Side-chain substitutions in a minibinder against a bacterial SRPBCC family protein

Our target is a bacterial SRPBCC family protein, with this sequence: MRISKISDNYRKSITSKIQLSFNVEHIWKAISKESNLELFHPYCKRNPILIWNDDGHEDEIHYMNGFVLKRKFVAWKKNVGYDLVIGNQKHEQSFVSWRLTEFEKPEICSLSISIYPYLFNLGLKFYDRIPFELYIRPKLSSYLDSVLGGLKWHLDNNKPTPKNHFGPHKWFS

The minibinder we start from is: QSLFDQLSPYEQDDVKQFIADFKFMLDDIKSDDDPDADPDEVQRDIHKLLNIFFTGEVDESDEQ

Folding the sequences together gives this model.
Amino acid sequence: MRISKISDNYRKSITSKIQLSFNVEHIWKAISKESNLELFHPYCKRNPILIWNDDGHEDEIHYMNGFVLKRKFVAWKKNVGYDLVIGNQKHEQSFVSWRLTEFEKPEICSLSISIYPYLFNLGLKFYDRIPFELYIRPKLSSYLDSVLGGLKWHLDNNKPTPKNHFGPHKWFS
Amino acid sequence: QSLFDQLSPYEQDDVKQFIADFKFMLDDIKSDDDPDADPDEVQRDIHKLLNIFFTGEVDESDEQ
Repeated sequence: MRISKISDNYRKSITSKIQLSFNVEHIWKAISKESNLELFHPYCKRNPILIWNDDGHEDEIHYMNGFVLKRKFVAWKKNVGYDLVIGNQKHEQSFVSWRLTEFEKPEICSLSISIYPYLFNLGLKFYDRIPFELYIRPKLSSYLDSVLGGLKWHLDNNKPTPKNHFGPHKWFS
Repeated sequence: QSLFDQLSPYEQDDVKQFIADFKFMLDDIKSDDDPDADPDEVQRDIHKLLNIFFTGEVDESDEQ
């Protein structure tokens, strides 16, 4: 389910999904609280908030290797998901979308994360998708699978997911 | 059988050029092949490339 039109400006995405044996409200609480990435994201060292209230949500993700990205949430719907942009005040940004989908059984949900990278959508001159499919997609799919697997581990064990739990990632560890 | 081997010669050249440019900038930064490379400089180069990839920033001078 789409909750904003920002993805209409982007043509390439990487999506990973996971099935979670928890109801939607439980999962939403885990992914919507302050500094939540610190608890489950295996490559996140710190997740300080900048704004986290009814007026909006903004935070930072500080990766294990010191790389930092700023997240500005531009759509937010309880128990459904959120959309965010990565970058500064410039219009040239990456887009990320998180979505919860309930199964017929209310204790089973799917969570998907989609990344729409700036470079392959707004930056490169040639738009042949082949370099994206051969190089970028495997790298970011591995990343997203680890983030979703980290959330599952956290919920299953009721503990913070260990850093680099699924092995390091050259871009972020 | 790789996806690369199924491509036309023109497509293979485009992929090679992208991979060379991006690998030079990101995954094969000279730390693996240069024992004299400064690890902190290599890490800063990786972060600059990731900034370009995610935000298009090419002159991020706020790094200390």

Every structure and every effect on binding that follows is predicted by computation, and none has been measured.

We begin with p.Ser2Met, p.Asp27Leu and p.Phe53Ile, which together make for a far better predicted binder. In helix 3, Ile53 covers less of the target than phenylalanine does, but it keeps target Ile136 and Trp171, and its backbone now hydrogen-bonds to target Tyr118 as well as Leu119. In helix 2, Leu27 gives up a salt bridge to target Lys139, while position 2, in helix 1, has no lasting contact either way. The binder shifts, bringing its Ile46 and Leu49 onto target Trp171, so perhaps the smaller side chain lets it settle better. We cannot divide the credit, and all three substitutions enter the reference, our best design so far.

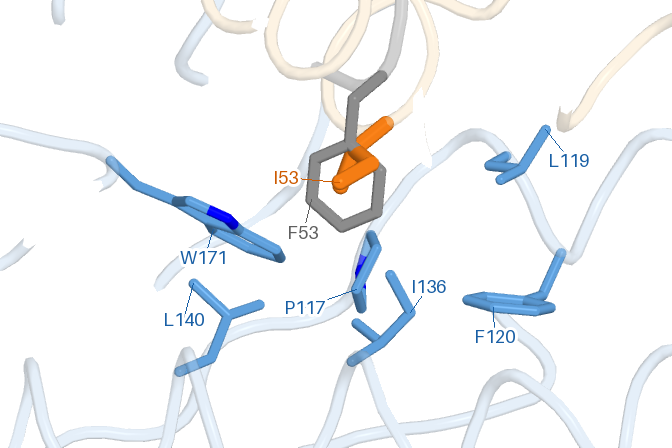
Here is p.Phe53Ile, with the old side chain gray, the new one orange, and target residues including Leu119, Ile136 and Trp171 blue. In every panel, a dashed line is a polar contact in that particular model; the text counts only contacts that most of the models share.

It seems that p.Leu7Ile, p.Ile53Leu and p.Phe54Trp, placed in the reference, are unfavorable to predicted binding. Loop residue 7 stays out of contact. Leu53 exchanges target Trp171 for Pro117 and Phe120, and its neighbor Trp54 adds target Phe67, Ser94 and Ile115. But the binder moves again, and its helix 2 loses contacts with target Tyr127, Tyr135 and Lys170. The local gains may come at the expense of the overall fit, and we keep the reference.

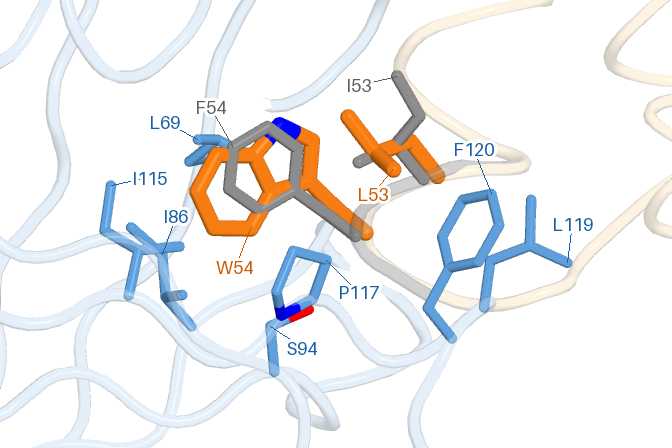
We see p.Phe54Trp and p.Ile53Leu among target Leu69, Ile86, Ser94, Ile115, Pro117 and Phe120.

The variant with p.Asp13Lys, p.Asp21Phe and p.Ile52Val is predicted to engage the target far more strongly than the reference does. Neither aspartate, both in helix 2, has a stable partner. Now Lys13 forms a salt bridge with target Glu92, and Phe21 lies against target Leu119, Phe120, Pro131, Tyr135 and Ile136. Val52, in helix 3, only grazes the target, much like isoleucine. The likely explanation is a new charge pair plus a ring covering a hydrophobic patch that would ill suit a carboxylate. This becomes the reference.

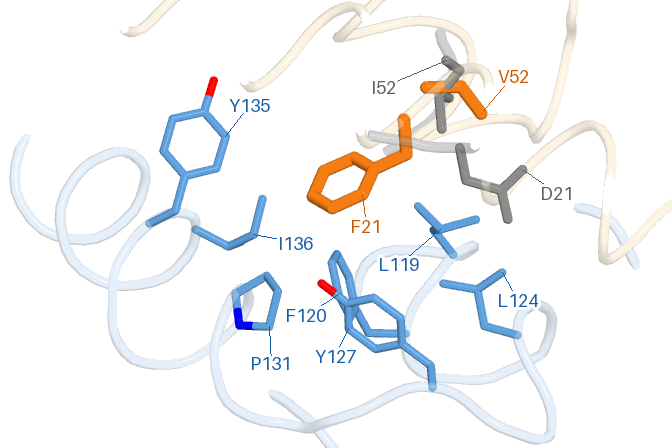
This view shows p.Asp21Phe and p.Ile52Val with target Leu119, Phe120, Pro131, Tyr135 and Ile136.

With p.Phe22Arg and p.Asp28Thr applied in helix 2, binding is expected to be maintained. Arg22 trades packing against target Pro131 for a salt bridge to target Asp128. Binder Asp28 hydrogen-bonds to target Tyr135 and Trp171 and pairs with the charge of Lys170, whereas Thr28 simply rests against that lysine. Gains and losses may cancel, and the reference stands.

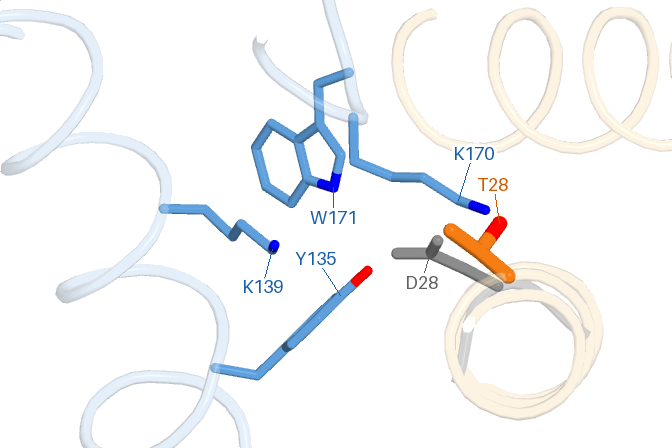
Target Tyr135, Lys139, Lys170 and Trp171 are drawn around p.Asp28Thr.

For p.His47Phe and p.Phe54Met, both in helix 3, we expect binding to hold. Phe47 still lies along target Asn65, Gly66 and Phe67, although it cannot make histidine's hydrogen bonds. Met54 packs against target Ser94 instead of Leu140 and preserves the backbone hydrogen bonds to that serine. Both positions appear to accept a nonpolar replacement of similar size, but neither substitution is kept.

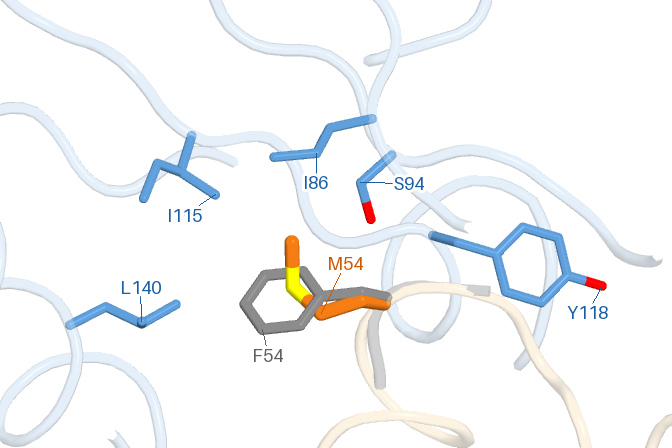
Here p.Phe54Met appears with target Ile86, Ser94, Ile115 and Leu140.

The predicted change in binding for p.Ile46Tyr, p.His47Phe and p.Thr55Tyr is a large decrease. All three sit in helix 3. Tyr46 leaves target Trp171 to hydrogen-bond with Lys170. Tyr55 spreads from target Gly87 onto Leu69, Ile86 and the backbone of Lys70, so extra contacts are no guarantee of improvement. Since Phe47 packs just as it does in the previous, tolerated variant, suspicion falls on the bulky tyrosines, though we cannot separate them. The reference is unchanged.

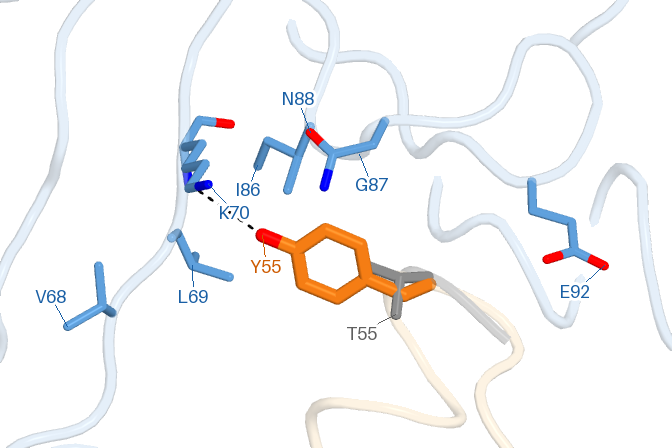
We see p.Thr55Tyr beside target Leu69, Lys70, Ile86 and Gly87.

Next, p.Phe22Tyr, p.Lys30Arg and p.Ile46Thr make for an essentially unchanged binder in the prediction. Tyr22 meets target Pro131 as phenylalanine does, and position 30, further along helix 2, has no regular partner. Thr46 stays on target Trp171, plausibly because it shares isoleucine's branched shape. Next door, binder His47 exchanges a hydrogen bond to target Asn65 for one to the Phe67 backbone. Nothing is carried forward.

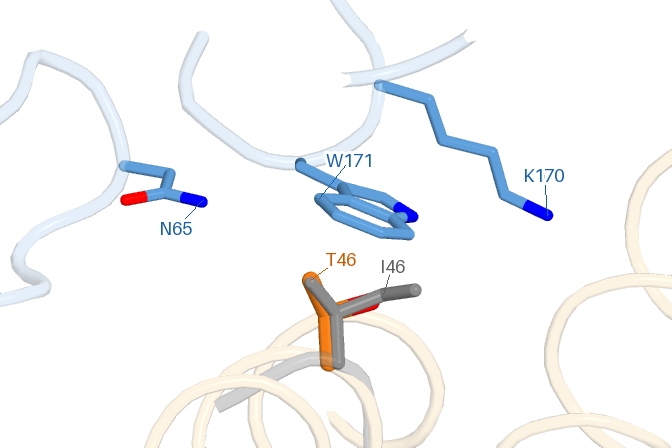
This close-up shows p.Ile46Thr with target Asn65, Lys170 and Trp171.

Placed in the reference, p.Lys30Arg, p.Asp33Phe and p.Ile46Thr seem inconsequential for computed binding. Thr46 again keeps target Trp171, and helix 2 positions 30 and 33 make no sustained contact before or after. Compare this with position 21: replacing aspartate with phenylalanine presumably helps only where the ring has a surface to cover. We stay with the reference.

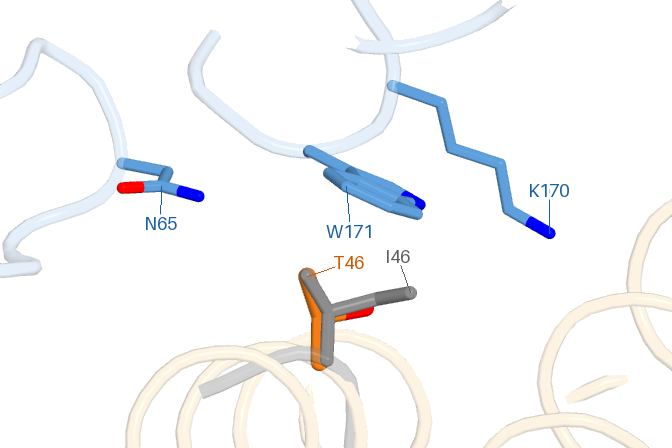
Target Asn65, Lys170 and Trp171 again frame p.Ile46Thr.

The variant carrying p.Asp14Val and p.Glu63Leu is modelled as engaging the target more strongly than the reference. In helix 2, Asp14 only brushes the target loop at Gly123, Leu124 and Lys125, whereas Val14 packs against target Leu122. A turn away, binder Phe18 gains target Leu119 and Asp128. Loop residue 63 finds no partner in either form, so the valine, a small hydrophobic group meeting a leucine, is the likelier cause, although it is not tested alone. Both substitutions join the reference.

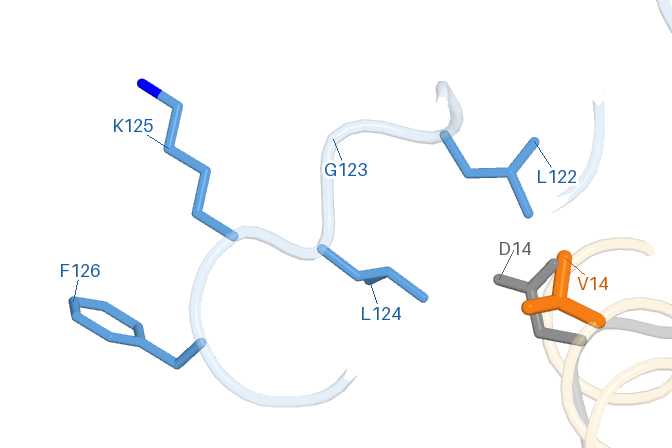
Here is p.Asp14Val beside the target stretch from Leu122 to Phe126.

With p.Val52Phe and p.Ile53Val applied, predicted binding is reduced. The larger Phe52 still only skims target Tyr118 and Leu119. Val53 keeps its backbone hydrogen bonds and its contact with target Ile136 but, one carbon shorter, no longer reaches target Trp171. Binder Gln17 also loses its hold on target Tyr118. Either loss could matter, and we retain the reference.

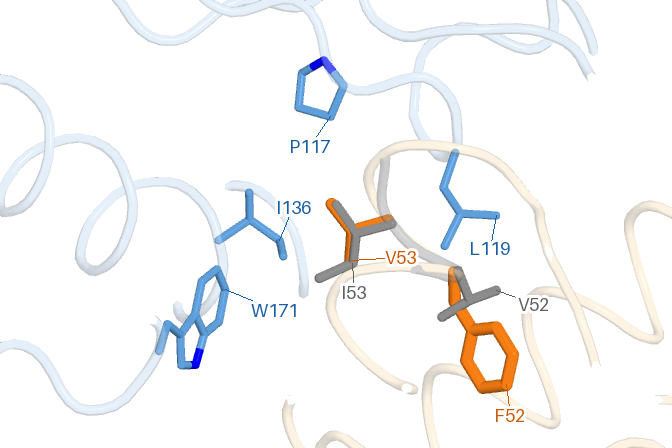
We see p.Ile53Val and p.Val52Phe with target Pro117, Leu119, Ile136 and Trp171.

For p.Phe18Trp, p.Phe22Leu and p.Ile46Thr, binding is expected to stay about level. In helix 2, Trp18 keeps target Leu119 and Asp128 while exchanging Leu122 and Leu124 for Phe120 and Pro131. Binder Leu22 lets go of that proline, and Thr46 remains on target Trp171. One set of hydrophobic contacts seems to stand in for another, and the reference stays.

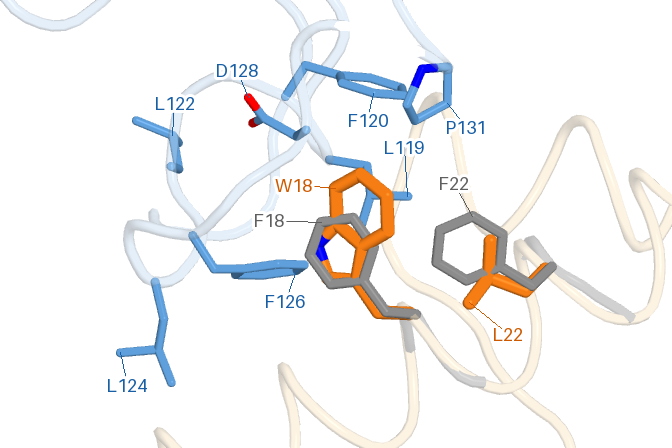
This view places p.Phe18Trp and p.Phe22Leu among target Leu119, Phe120, Leu122, Leu124, Asp128 and Pro131.

The computed change in binding for p.Phe18Trp with p.Lys30Arg is essentially none. Arg30 remains uninvolved. Trp18 makes the same exchange as before and also reaches target Phe126, while binder Phe22 loses target Pro131. The bigger ring may be taking over surface that its neighbor already covers. We adopt neither substitution.

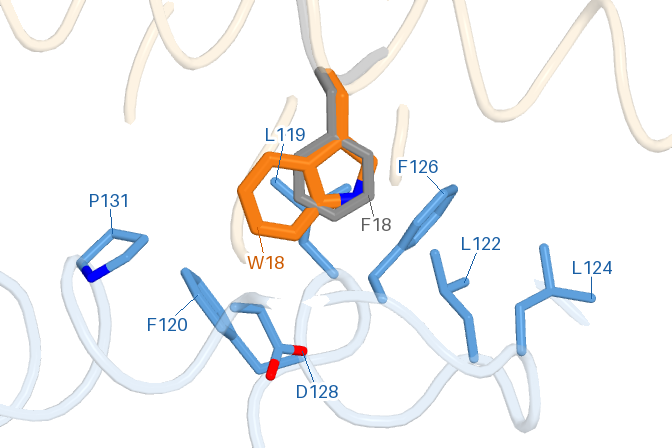
Target Leu119, Phe120, Phe126, Asp128 and Pro131 are shown around p.Phe18Trp.

Together, p.Asp28Pro and p.Thr55Tyr make for a worse predicted binder. Pro28 abandons the aspartate's polar links to target Tyr135, Lys170 and Trp171, and proline, lacking an amide hydrogen, may also distort helix 2. In keeping with that, binder Ile29 and Ser31 lose contacts too. Tyr55 adds target Leu69 to the threonine's Ile86 and Gly87. This tyrosine has now appeared in two poorer variants, but never alone, so its share is uncertain. The reference remains.

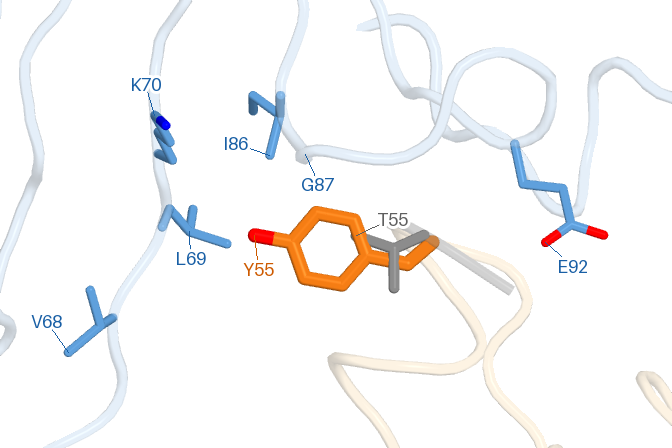
Here p.Thr55Tyr is drawn with target Val68, Leu69, Lys70, Ile86 and Gly87.

It seems that p.Gln1Met, p.Lys30Arg and p.Ile46Thr make little difference to modelled binding. Neither the binder's first residue nor position 30 settles against the target, whichever side chain is present. Thr46 preserves the contact with target Trp171, accompanied by the familiar hydrogen-bond exchange at binder His47. We leave the reference as it is.

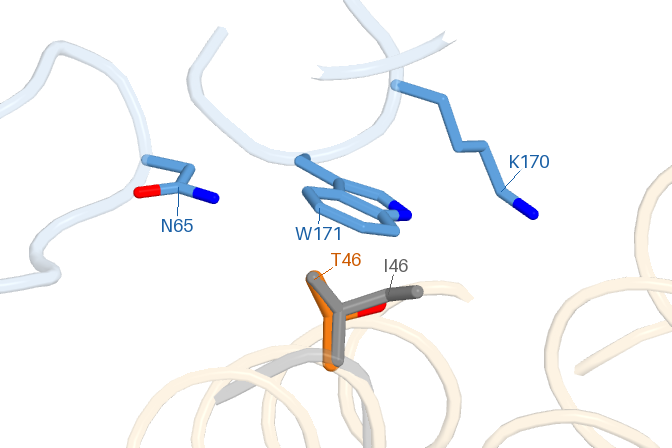
We see p.Ile46Thr near target Asn65, Lys170 and Trp171.

The variant with p.Met2Ser, p.Asp40Glu and p.Ile46Thr is predicted to engage the target about as strongly as the reference. Position 2 and position 40, in helix 3, lack persistent contacts before and after, and Thr46 still meets target Trp171. Restoring the original serine at no apparent cost suggests that Met2 contributes little to our first variant's gain. These substitutions are set aside.

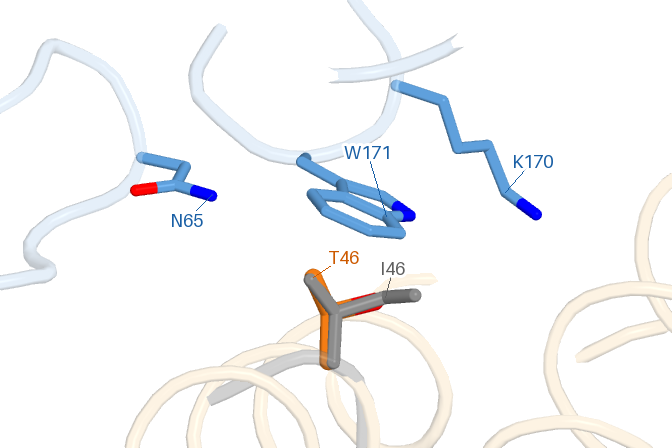
This variant's p.Ile46Thr is shown with target Asn65, Lys170 and Trp171.

With p.Val52Trp and p.Phe54Asn applied, binding is expected to be greatly reduced. Trp52, for all its size, hardly meets target Leu119. Asn54 still hydrogen-bonds to target Ser94 but loses Leu140, and its polar amide probably suits this largely hydrophobic site poorly. Binder Gln17 also parts from target Tyr118, just as it does in the Phe52 variant, which hints that bulk at position 52 carries its own cost. The reference is retained.

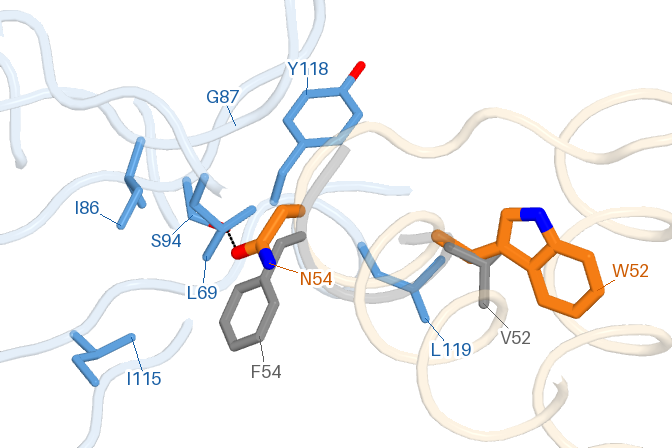
Here are p.Phe54Asn and p.Val52Trp with target Ile86, Ser94, Ile115, Tyr118 and Leu119.

The best design overall therefore carries p.Ser2Met, p.Asp13Lys, p.Asp14Val, p.Asp21Phe, p.Asp27Leu, p.Ile52Val, p.Phe53Ile and p.Glu63Leu. Its interface is confidently modelled, and it is predicted to bind far better than the start. Its sequence is: QMLFDQLSPYEQKVVKQFIAFFKFMLLDIKSDDDPDADPDEVQRDIHKLLNVIFTGEVDESDLQ

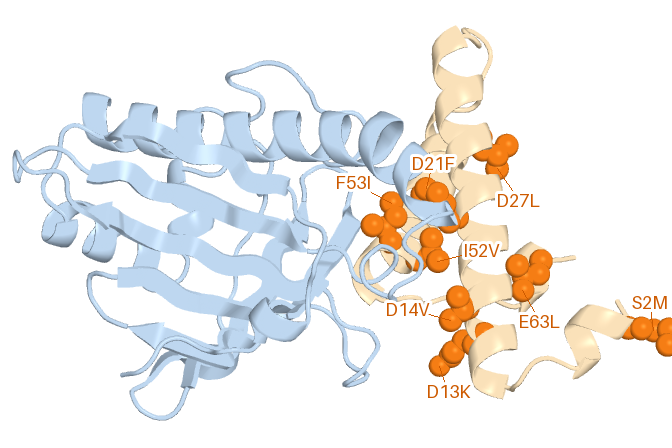
The whole complex shows the target in pale blue and the binder in pale orange, with side chains that differ from the start as orange spheres.

So what does this target want? Along binder helix 2, the predictions favor hydrophobic side chains facing hydrophobic surface: valine at 14 against target Leu122, an aromatic ring at 18, and phenylalanine at 21 on the patch around target Phe120, Tyr135 and Ile136. Complementary charges flank them, with Lys13 facing target Glu92, and Asp28 and Asp32 facing target Lys170.

Along helix 3, they favor a compact branched residue at 46, which joins binder Leu49 and Leu50 on target Trp171, and a ring at 47 over target Asn65 to Phe67. Isoleucine fares best at 53, reaching target Ile136 and Trp171 while its backbone pairs with Tyr118 and Leu119. Position 54, whose backbone bonds to target Ser94, takes phenylalanine or methionine.

The things to avoid are inferred from substitutions made in combination: large aromatics at 46, 52 and 55, leucine or valine at 53, tryptophan or asparagine at 54, and proline at 28. Changes at binder positions 1, 2, 30, 33 and 40, which have no lasting contact with the target, are predicted to offer little.